# Swap by swap: a minibinder for tail completion protein gp17

The target is tail completion protein gp17 from the Rhizobium/Agrobacterium group.

Target sequence: MMEETLLGLMLGNPAVAAHFGRNVYWVEVPQKERRKPNCVLRVVGTQPHYSFQGQTNLTRSRVQIDVRALSYLAAKSAARAVRKAVSGYRGGIIKAIFLDTERDLPDEDADLDNRVSQIFRVSIDIFIHHQENSNG

Starting binder sequence: SEKYKEALEEELKEVLIELLQEIARRYGKKISKKEAEKKLDKSPDFKEFVENMAEIMIEKNISPSEFAEIVEKEFLQ

Structure prediction before any mutation:
């Protein structure tokens, strides 16, 4: 599946692993996980590809990558590592990845260990062109 | 591993480049990545600093993100 391939790409990349370890998740961060930085991946749209011969086996998915960290520089640095790892990637059922946008999201405060900590967020939107159901 | 240490050294350099760019921005200046790299490369012992810091970070299990937090507090506050 595309989701497993993308996660494997990120966890297998040395720079991403240096920033996040294995702290990269689809959909949501586990409830008790408090380590930063973390990275959450969400499919925010899918579009099947059509040709003059009808629907192909190619799909275009929009994926939002949300990086959260305890400082501005940490968030920007971790997001850069992610951007570099995914930009232009081809492998398995992933045929192409295109960067769309990157945004600093509004900061949020969080209570971490009885202290209010500011959480810095960077969102990266990508488009993934991938095969559907390449046995996985 | 040797591959991890090389990745860590590169990430440390990138953090320091971004730090210089952010310092400049706060003084109303915009410097390019190449300009920031030049300033770092002119600093004595920069290469040795990065190599030694990467070894310390591996030994103490410090990530580039944690390094970024530390240098941000030291130089941007």
């Amino acid at each position: 599946m595309m989701e497993e391939t993308l996660l494997g790409l990120m966890l297998g990349n040395p720079a991403v692993a240096a920033h996040f370890g294995r702290n990269v998740y689809w959909v949501e961060v586990p409830q008790k996980e408090r380590r930063k930085p973390n990275c959450v991946l969400r499919v925010v749209g899918t579009q099947p590809h059509y040709s003059f011969q009808g629907q192909t086996n190619l799909t275009r998915s929009r994926v939002q990558i949300d990086v959260r960290a305890l400082s501005y520089l940490a968030a920007k640095s971790a997001a850069r590592a992610v951007r570099k790892a995914v930009s232009g990637y081809r492998g398995g059922i992933i045929k192409a990845i295109f960067l769309d946008t990157e945004r600093d999201l509004p900061d949020e405060d969080a209570d971490l260990d009885n202290r209010v900590s500011q959480i810095f967020r960077v969102s990266i939107d990508i488009f993934i062109h991938h095969q559907e159901n390449s046995n996985g | 591993s040797e591959k991890y240490k090389e990745a860590l050294e590169e990430e440390l350099k990138e953090v320091l480049i971004e730090l210089l760019q952010e310092i400049a921005r706060r003084y109303g200046k915009k410097i390019s990545k190449k300009e920031a790299e030049k300033k770092l490369d002119k600093s004595p012992d920069f290469k040795e600093f990065v190599e030694n810091m990467a070894e310390i970070m591996i030994e103490k299990n410090i990530s580039p993100s944690e390094f970024a937090e530390i240098v941000e507090k030291e130089f941007l506050q």

All structures and binding outcomes here are computational estimates, and none has been measured.

## Step 1

Q: Suppose someone swaps P64A/S65T/E72H into helix 4 of the starting binder, the first parent. Is that an upgrade for predicted binding?

A: No, a large downgrade. A64 gains a backbone hydrogen bond with target A18, and T65 adds contacts with target A74 and the backbone of target H19. However, H72 loses the hydrogen bonds that glutamate makes to target S71 and the backbone of target Y72 and L73. That loss may outweigh the gains, though this step cannot separate the swaps.

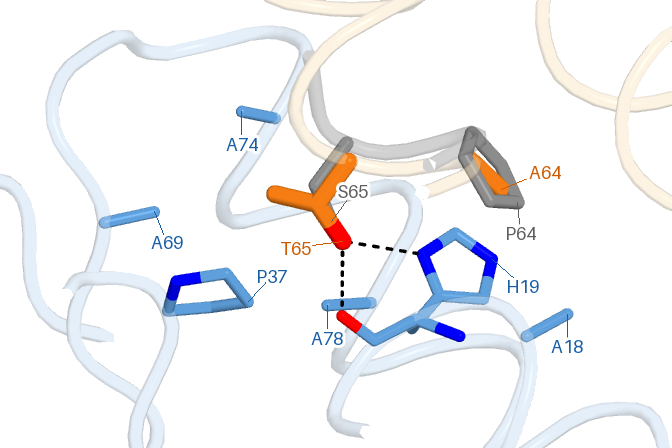
Binder swaps S65T and P64A near target A18, H19, P37 and A74, with old side chains gray, new ones orange and target residues blue. These views use one predicted model apiece and draw its polar contacts as dashes; the text counts only contacts that most of the models share.

## Step 2

Q: Is the K33R/P64A/S65T variant a predicted improvement over the parent for binding the target?

A: Yes, an improvement, and it becomes the parent. A64 and T65 gain the same contacts as in step 1, now with binder E72 intact. Unlike proline, alanine has a backbone NH to donate, which plausibly explains the bond to target A18. In helix 2, R33 comes near the like charge of target R80, whereas lysine has no steady contact. That is no obvious benefit, but no single swap can be credited.

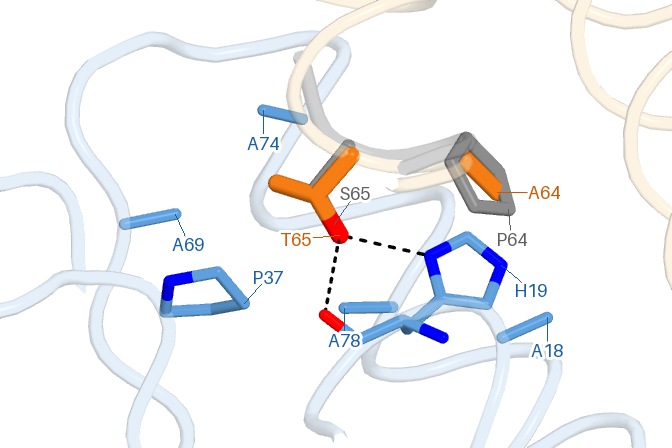
Binder swaps S65T and P64A beside target A18, H19, P37 and A74.

## Step 3

Q: In terms of modelled binding, is E72L an improvement or a regression over the parent?

A: A large regression. Leucine still rests against target L73 but cannot hydrogen-bond to target S71 or the backbone of Y72 and L73. Those residues sit at the start of a helix, where exposed NH groups typically welcome a carboxylate. New contacts from binder L8, S63 and E69 apparently do not compensate.

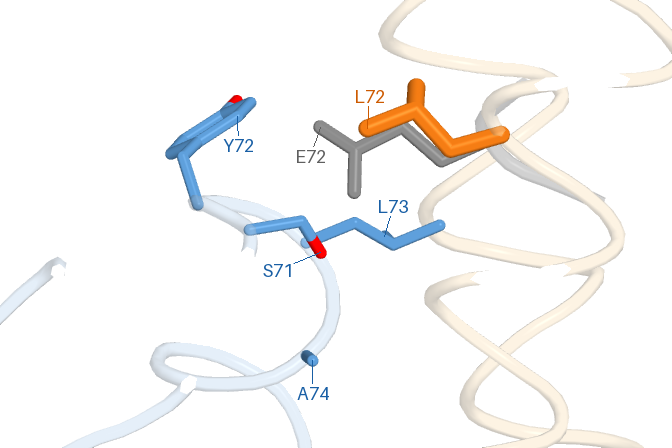
Binder swap E72L with target S71, Y72, L73 and A74.

## Step 4

Q: Suppose the parent takes on E11D/L19I/R33Y. Is that an upgrade for computed binding?

A: No, a steep downgrade, and the binder cannot be placed reliably. In the parent's helix 1, E11 lies against target A15 and H19 and hydrogen-bonds to the histidine, while L19 touches target L73. Binder R33 sits near target R80. A shorter aspartate may fall short of the histidine, but the other swaps could also be responsible.

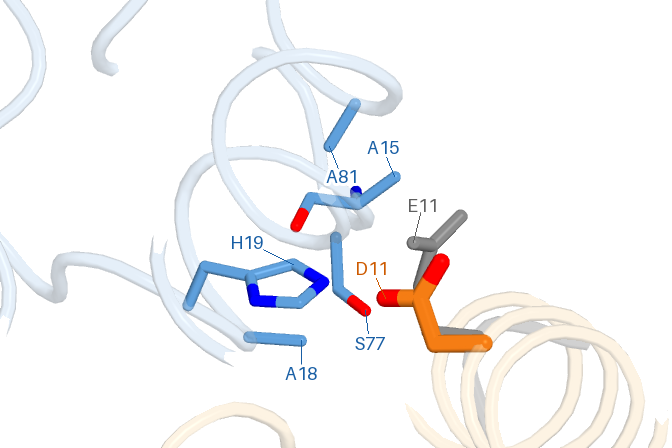
Binder swap E11D near target A15, A18 and H19.

## Step 5

Q: Is A68S expected to improve on the parent for binding the target?

A: No, it is a long way backward. This helix 4 position contacts target L73 and A74 as either alanine or serine, while elsewhere binder E14 loses its salt bridge to target R80. A likely cost is putting a hydroxyl into a snug nonpolar patch without a new hydrogen bond to repay the loss of water.

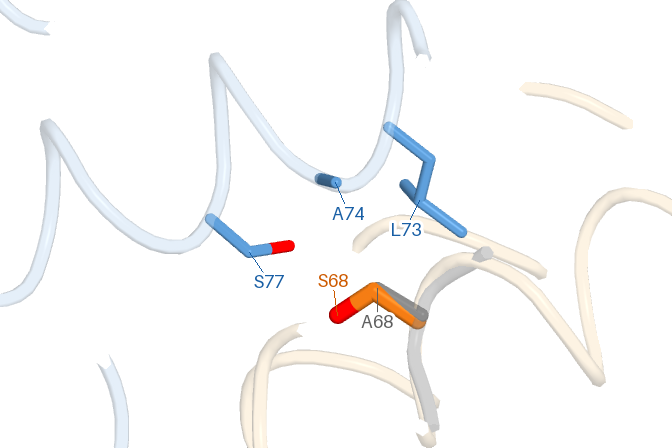
Binder swap A68S facing target L73, A74 and S77.

## Step 6

Q: For predicted binding, is A64G an improvement or a regression?

A: A large regression. Glycine keeps the backbone hydrogen bond with target A18 but loses alanine's packing against target A18 and H19. The bond alone therefore seems insufficient. The methyl group probably matters, and glycine's flexibility may also loosen helix 4.

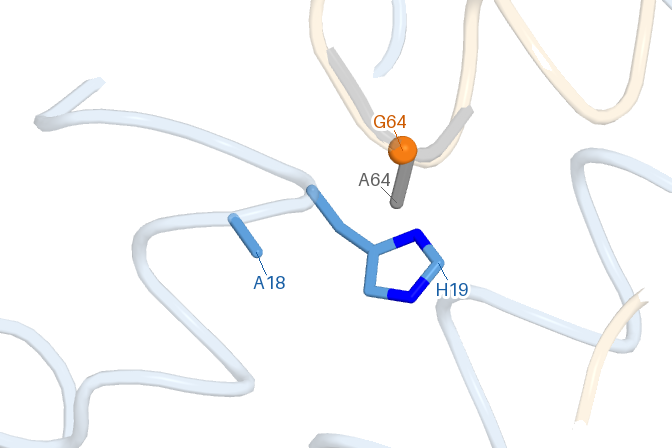
Binder swap A64G next to target A18 and H19.

## Step 7

Q: Suppose someone swaps in L8A. Does that upgrade modelled binding?

A: No, it is a major downgrade. In helix 1, L8 only grazes target A18, and alanine has no lasting target contact. Binder E18 even gains a contact with target S77. These changes do not explain so large a drop; perhaps leucine supports the binder's own fold.

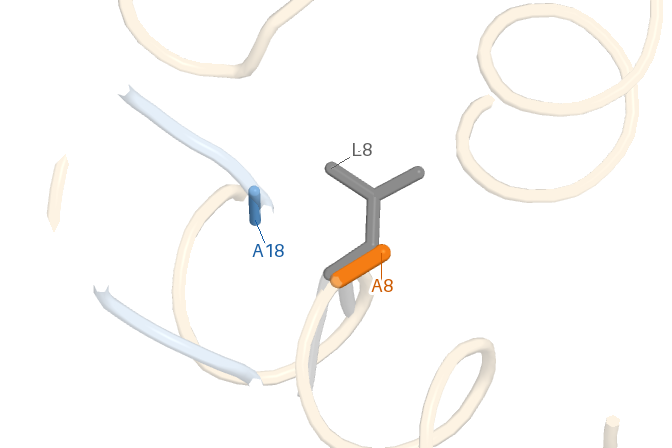
Binder swap L8A near target A18.

## Step 8

Q: Is A7I/S63Y/A64S an improvement over the parent in computed binding?

A: No, it is far worse. I7 extends its helix 1 contact from target P14 to A15. In the loop, Y63 leans on target A18 and G21, where serine only skims A18 and H19. S64 keeps its backbone bond but loses its packing. The binder shifts, Y4 leaves target A17 and A18, and T65 loses a hydrogen bond to target H19. The added bulk may disturb the fit, though no swap is isolated.

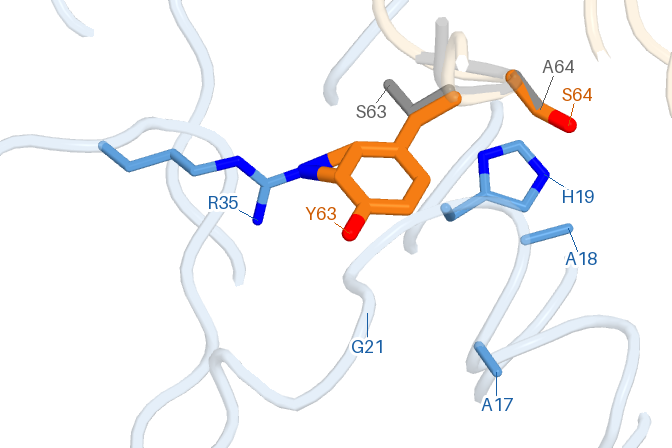
Binder swaps A64S and S63Y with target A17, A18, H19 and G21.

## Step 9

Q: In terms of predicted binding, is T65S an improvement or a regression?

A: An improvement, making K33R/P64A the new parent. The restored serine keeps the hydrogen bonds to the side chain and backbone of target H19 and the contact with target P37, giving up only target A74. The contacts do not explain the gain. Threonine's branched side chain may simply sit less comfortably in this helix.

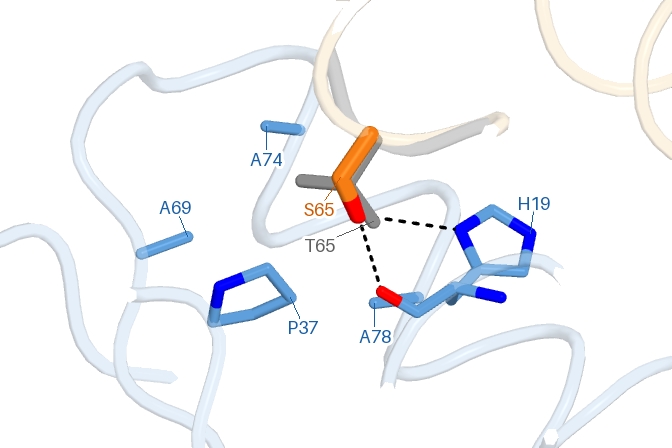
Binder swap T65S among target H19, P37 and A74.

## Step 10

Q: Suppose E72Q goes into the new parent. Is that an upgrade for expected binding?

A: No, a downgrade. Glutamine preserves the hydrogen bonds to target S71 and the backbone of Y72 and L73, and still touches L73, but no longer packs against Y72. Since glutamine and glutamate are similar in shape, the result suggests that negative charge helps at the start of this target helix.

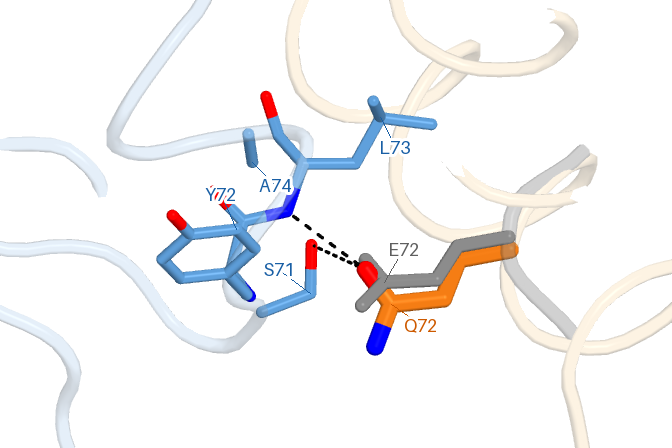
Binder swap E72Q beside target S71, Y72 and L73.

## Step 11

Q: Is E11D/R25D/V71S predicted to bind the target better than the parent?

A: No, it is a severe setback, with no trustworthy bound arrangement. In the parent, R25 in helix 1 only brushes target Y72, and V71 in helix 4 only brushes target L73. Shortening E11, which hydrogen-bonds to target H19, is again a suspect, but the charge reversal at 25 or the polar residue at 71 could unsettle the binder itself.

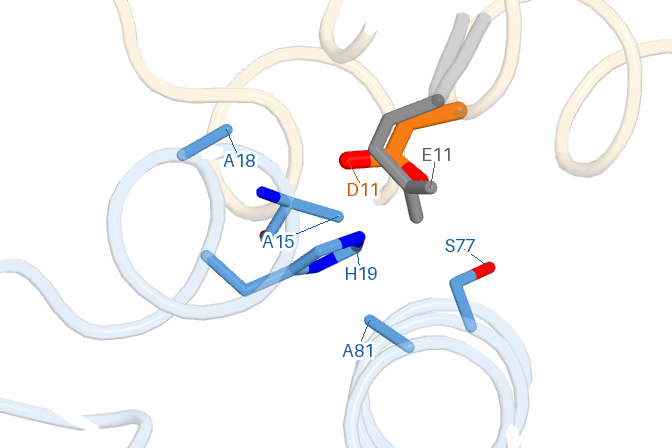
Binder swap E11D with target A15, H19, S77 and A81.

## Step 12

Q: Is E11L/V15S/L19A an improvement or a regression in modelled binding?

A: A large regression, and the binder's placement becomes uncertain. Leucine cannot reproduce the side-chain hydrogen bond from E11 to target H19. The parent's V15 and L19 both lie against target L73, and their replacements offer less nonpolar surface. Helix 1 probably loses polar and hydrophobic support together, in unknown shares.

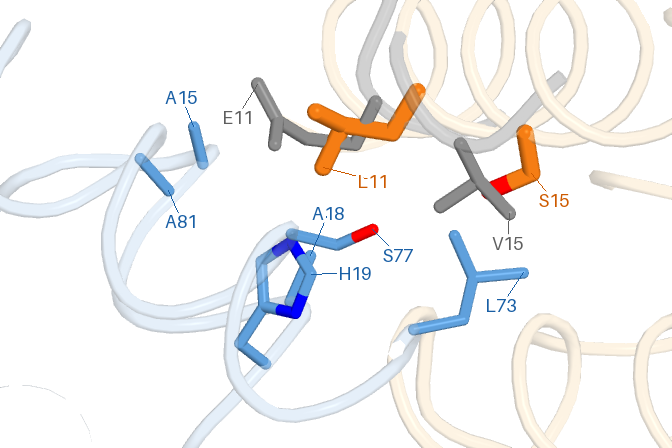
Binder swaps E11L and V15S near target A15, H19 and L73.

## Step 13

Q: Suppose someone swaps in A64I. Is that a predicted upgrade for binding?

A: No, a downgrade. Isoleucine still touches target A18 and H19, but the backbone bond to A18 disappears. Binder S65 loses a hydrogen bond to target H19 and binder Y4 leaves target A17, although binder E22 reaches target Y72. The larger side chain seems to prevent the close approach that alanine allows.

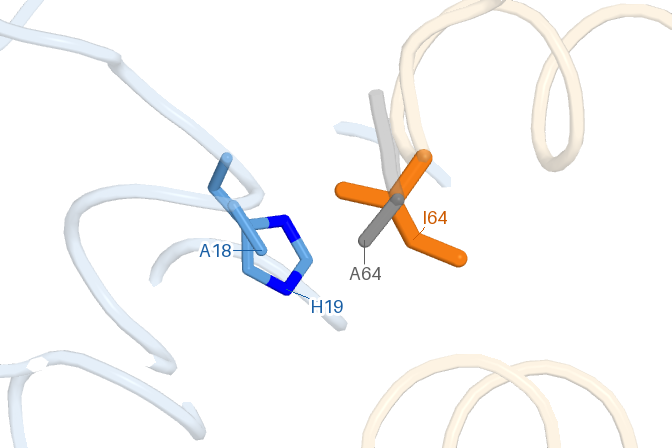
Binder swap A64I against target A18 and H19.

## Step 14

Q: Does L8Y/E11D/E69Y improve on the parent's computed binding?

A: No, it falls far behind, and no dependable complex emerges. In the parent, L8 lightly touches target A18, and E69 in helix 4 skims target L70, S71 and A74. Tyrosines might crowd those sites. E11D has now fared badly with different companions, which strengthens the case for glutamate's reach to target H19 without proving it.

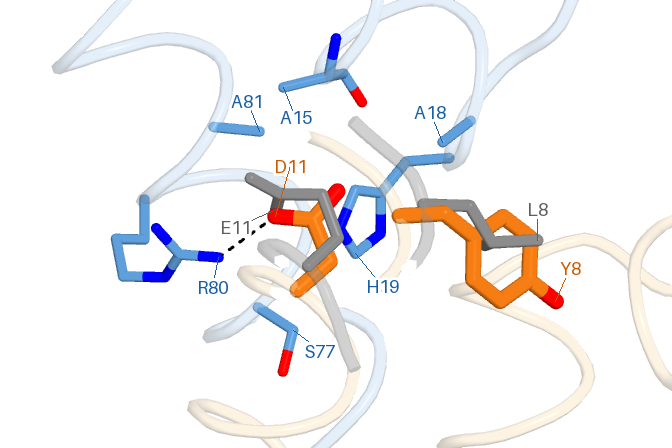
Binder swaps E11D and L8Y near target A15, A18 and H19.

## Step 15

Q: For expected binding, is K3R/L8Y/L19F an improvement or a regression?

A: A large regression, with a structure too uncertain to read new contacts from. The parent's K3 and L8 make only glancing contact with target P14 and A18, respectively, while L19 rests on target L73. Aromatic rings may not fit where the leucines do, but the cause is unresolved.

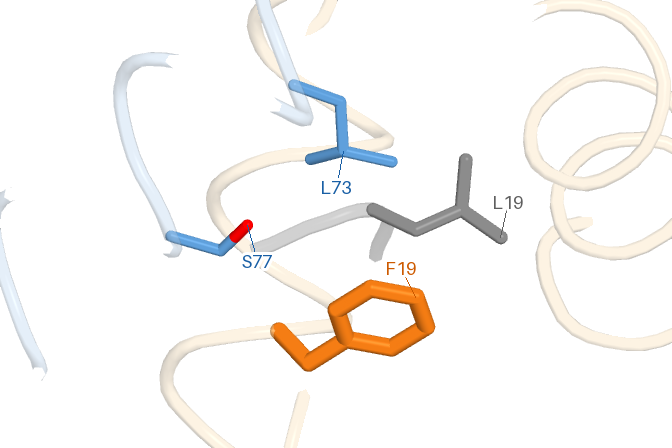
Binder swap L19F near target L73 and S77, with the variant laid onto the parent's pose.

## Step 16

Q: Suppose the parent receives E72S. Is that an upgrade for modelled binding?

A: No, a downgrade. Serine only grazes target S71 and L73, losing glutamate's hydrogen bonds and its packing against target Y72 and L73. Binder E69 gains a contact with target L70. Being polar is apparently not enough here if the side chain cannot reach.

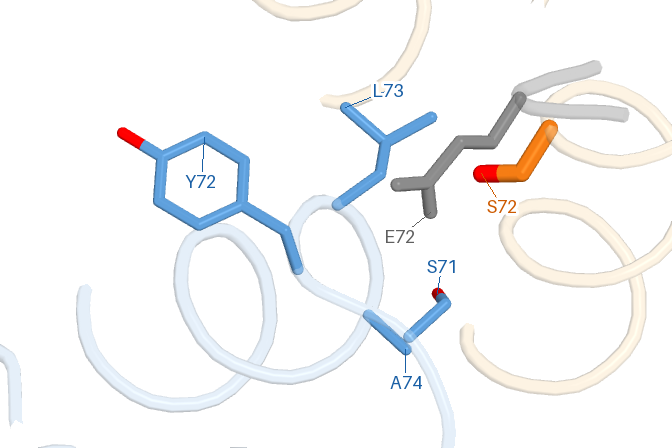
Binder swap E72S with target S71, Y72 and L73.

## Step 17

Q: Is E18D a predicted improvement over the parent for binding the target?

A: Yes, an improvement, and the swap is kept. In helix 1, aspartate retains glutamate's contact with target K76 and adds a salt bridge to target R80. Binder E69 and L76 gain contacts with target L70 and L73, respectively, while binder V15 loses its hold on L73. The shorter side chain plausibly positions its charge better in this basic patch.

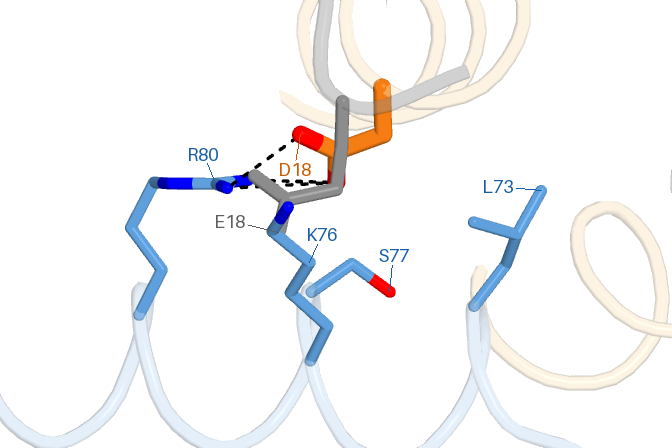
Binder swap E18D among target L73, K76, S77 and R80.

## What the target wants

The best design carries E18D/K33R/P64A and is predicted to bind far better than the start, with a confidently modelled interface.

Final binder sequence: SEKYKEALEEELKEVLIDLLQEIARRYGKKISRKEAEKKLDKSPDFKEFVENMAEIMIEKNISASEFAEIVEKEFLQ

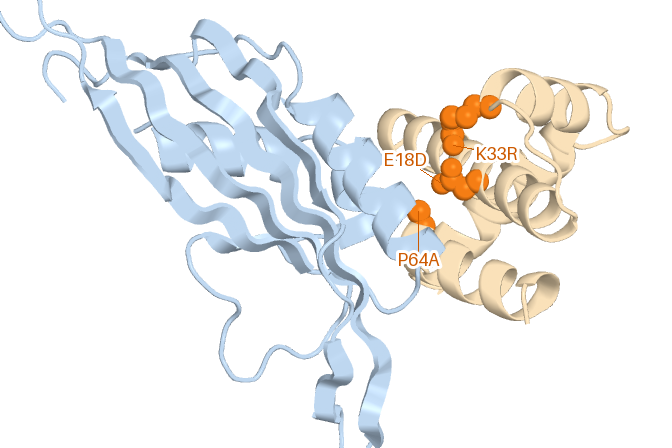
The whole final complex, with the target pale blue, the binder pale orange and side chains that differ from the start as orange spheres.

The predictions favor an interface carried by binder helices 1 and 4. Around target A18 and H19, they prefer alanine at binder position 64, which combines a backbone hydrogen bond with close packing, and serine over threonine at 65. Glycine at 64 gives up the packing, and isoleucine gives up the bond. Binder Y4 and A7 cover the neighboring target P14, A15, A17 and A18.

Around target S71 to A74, the predictions favor glutamate at binder position 72, apparently for both reach and charge, and a small nonpolar alanine at 68. Acidic side chains suit the target's basic patch, where binder D18 pairs with R80 and binder E14 with R80 and K84. Binder R33 is never tested alone, so its value is unknown.

The computed results argue against neutral residues at binder position 72, a hydroxyl at 68 and trimming L8 to alanine. They also favor keeping binder E11 against target H19 and binder L19 against target L73, although that evidence comes only from combined swaps.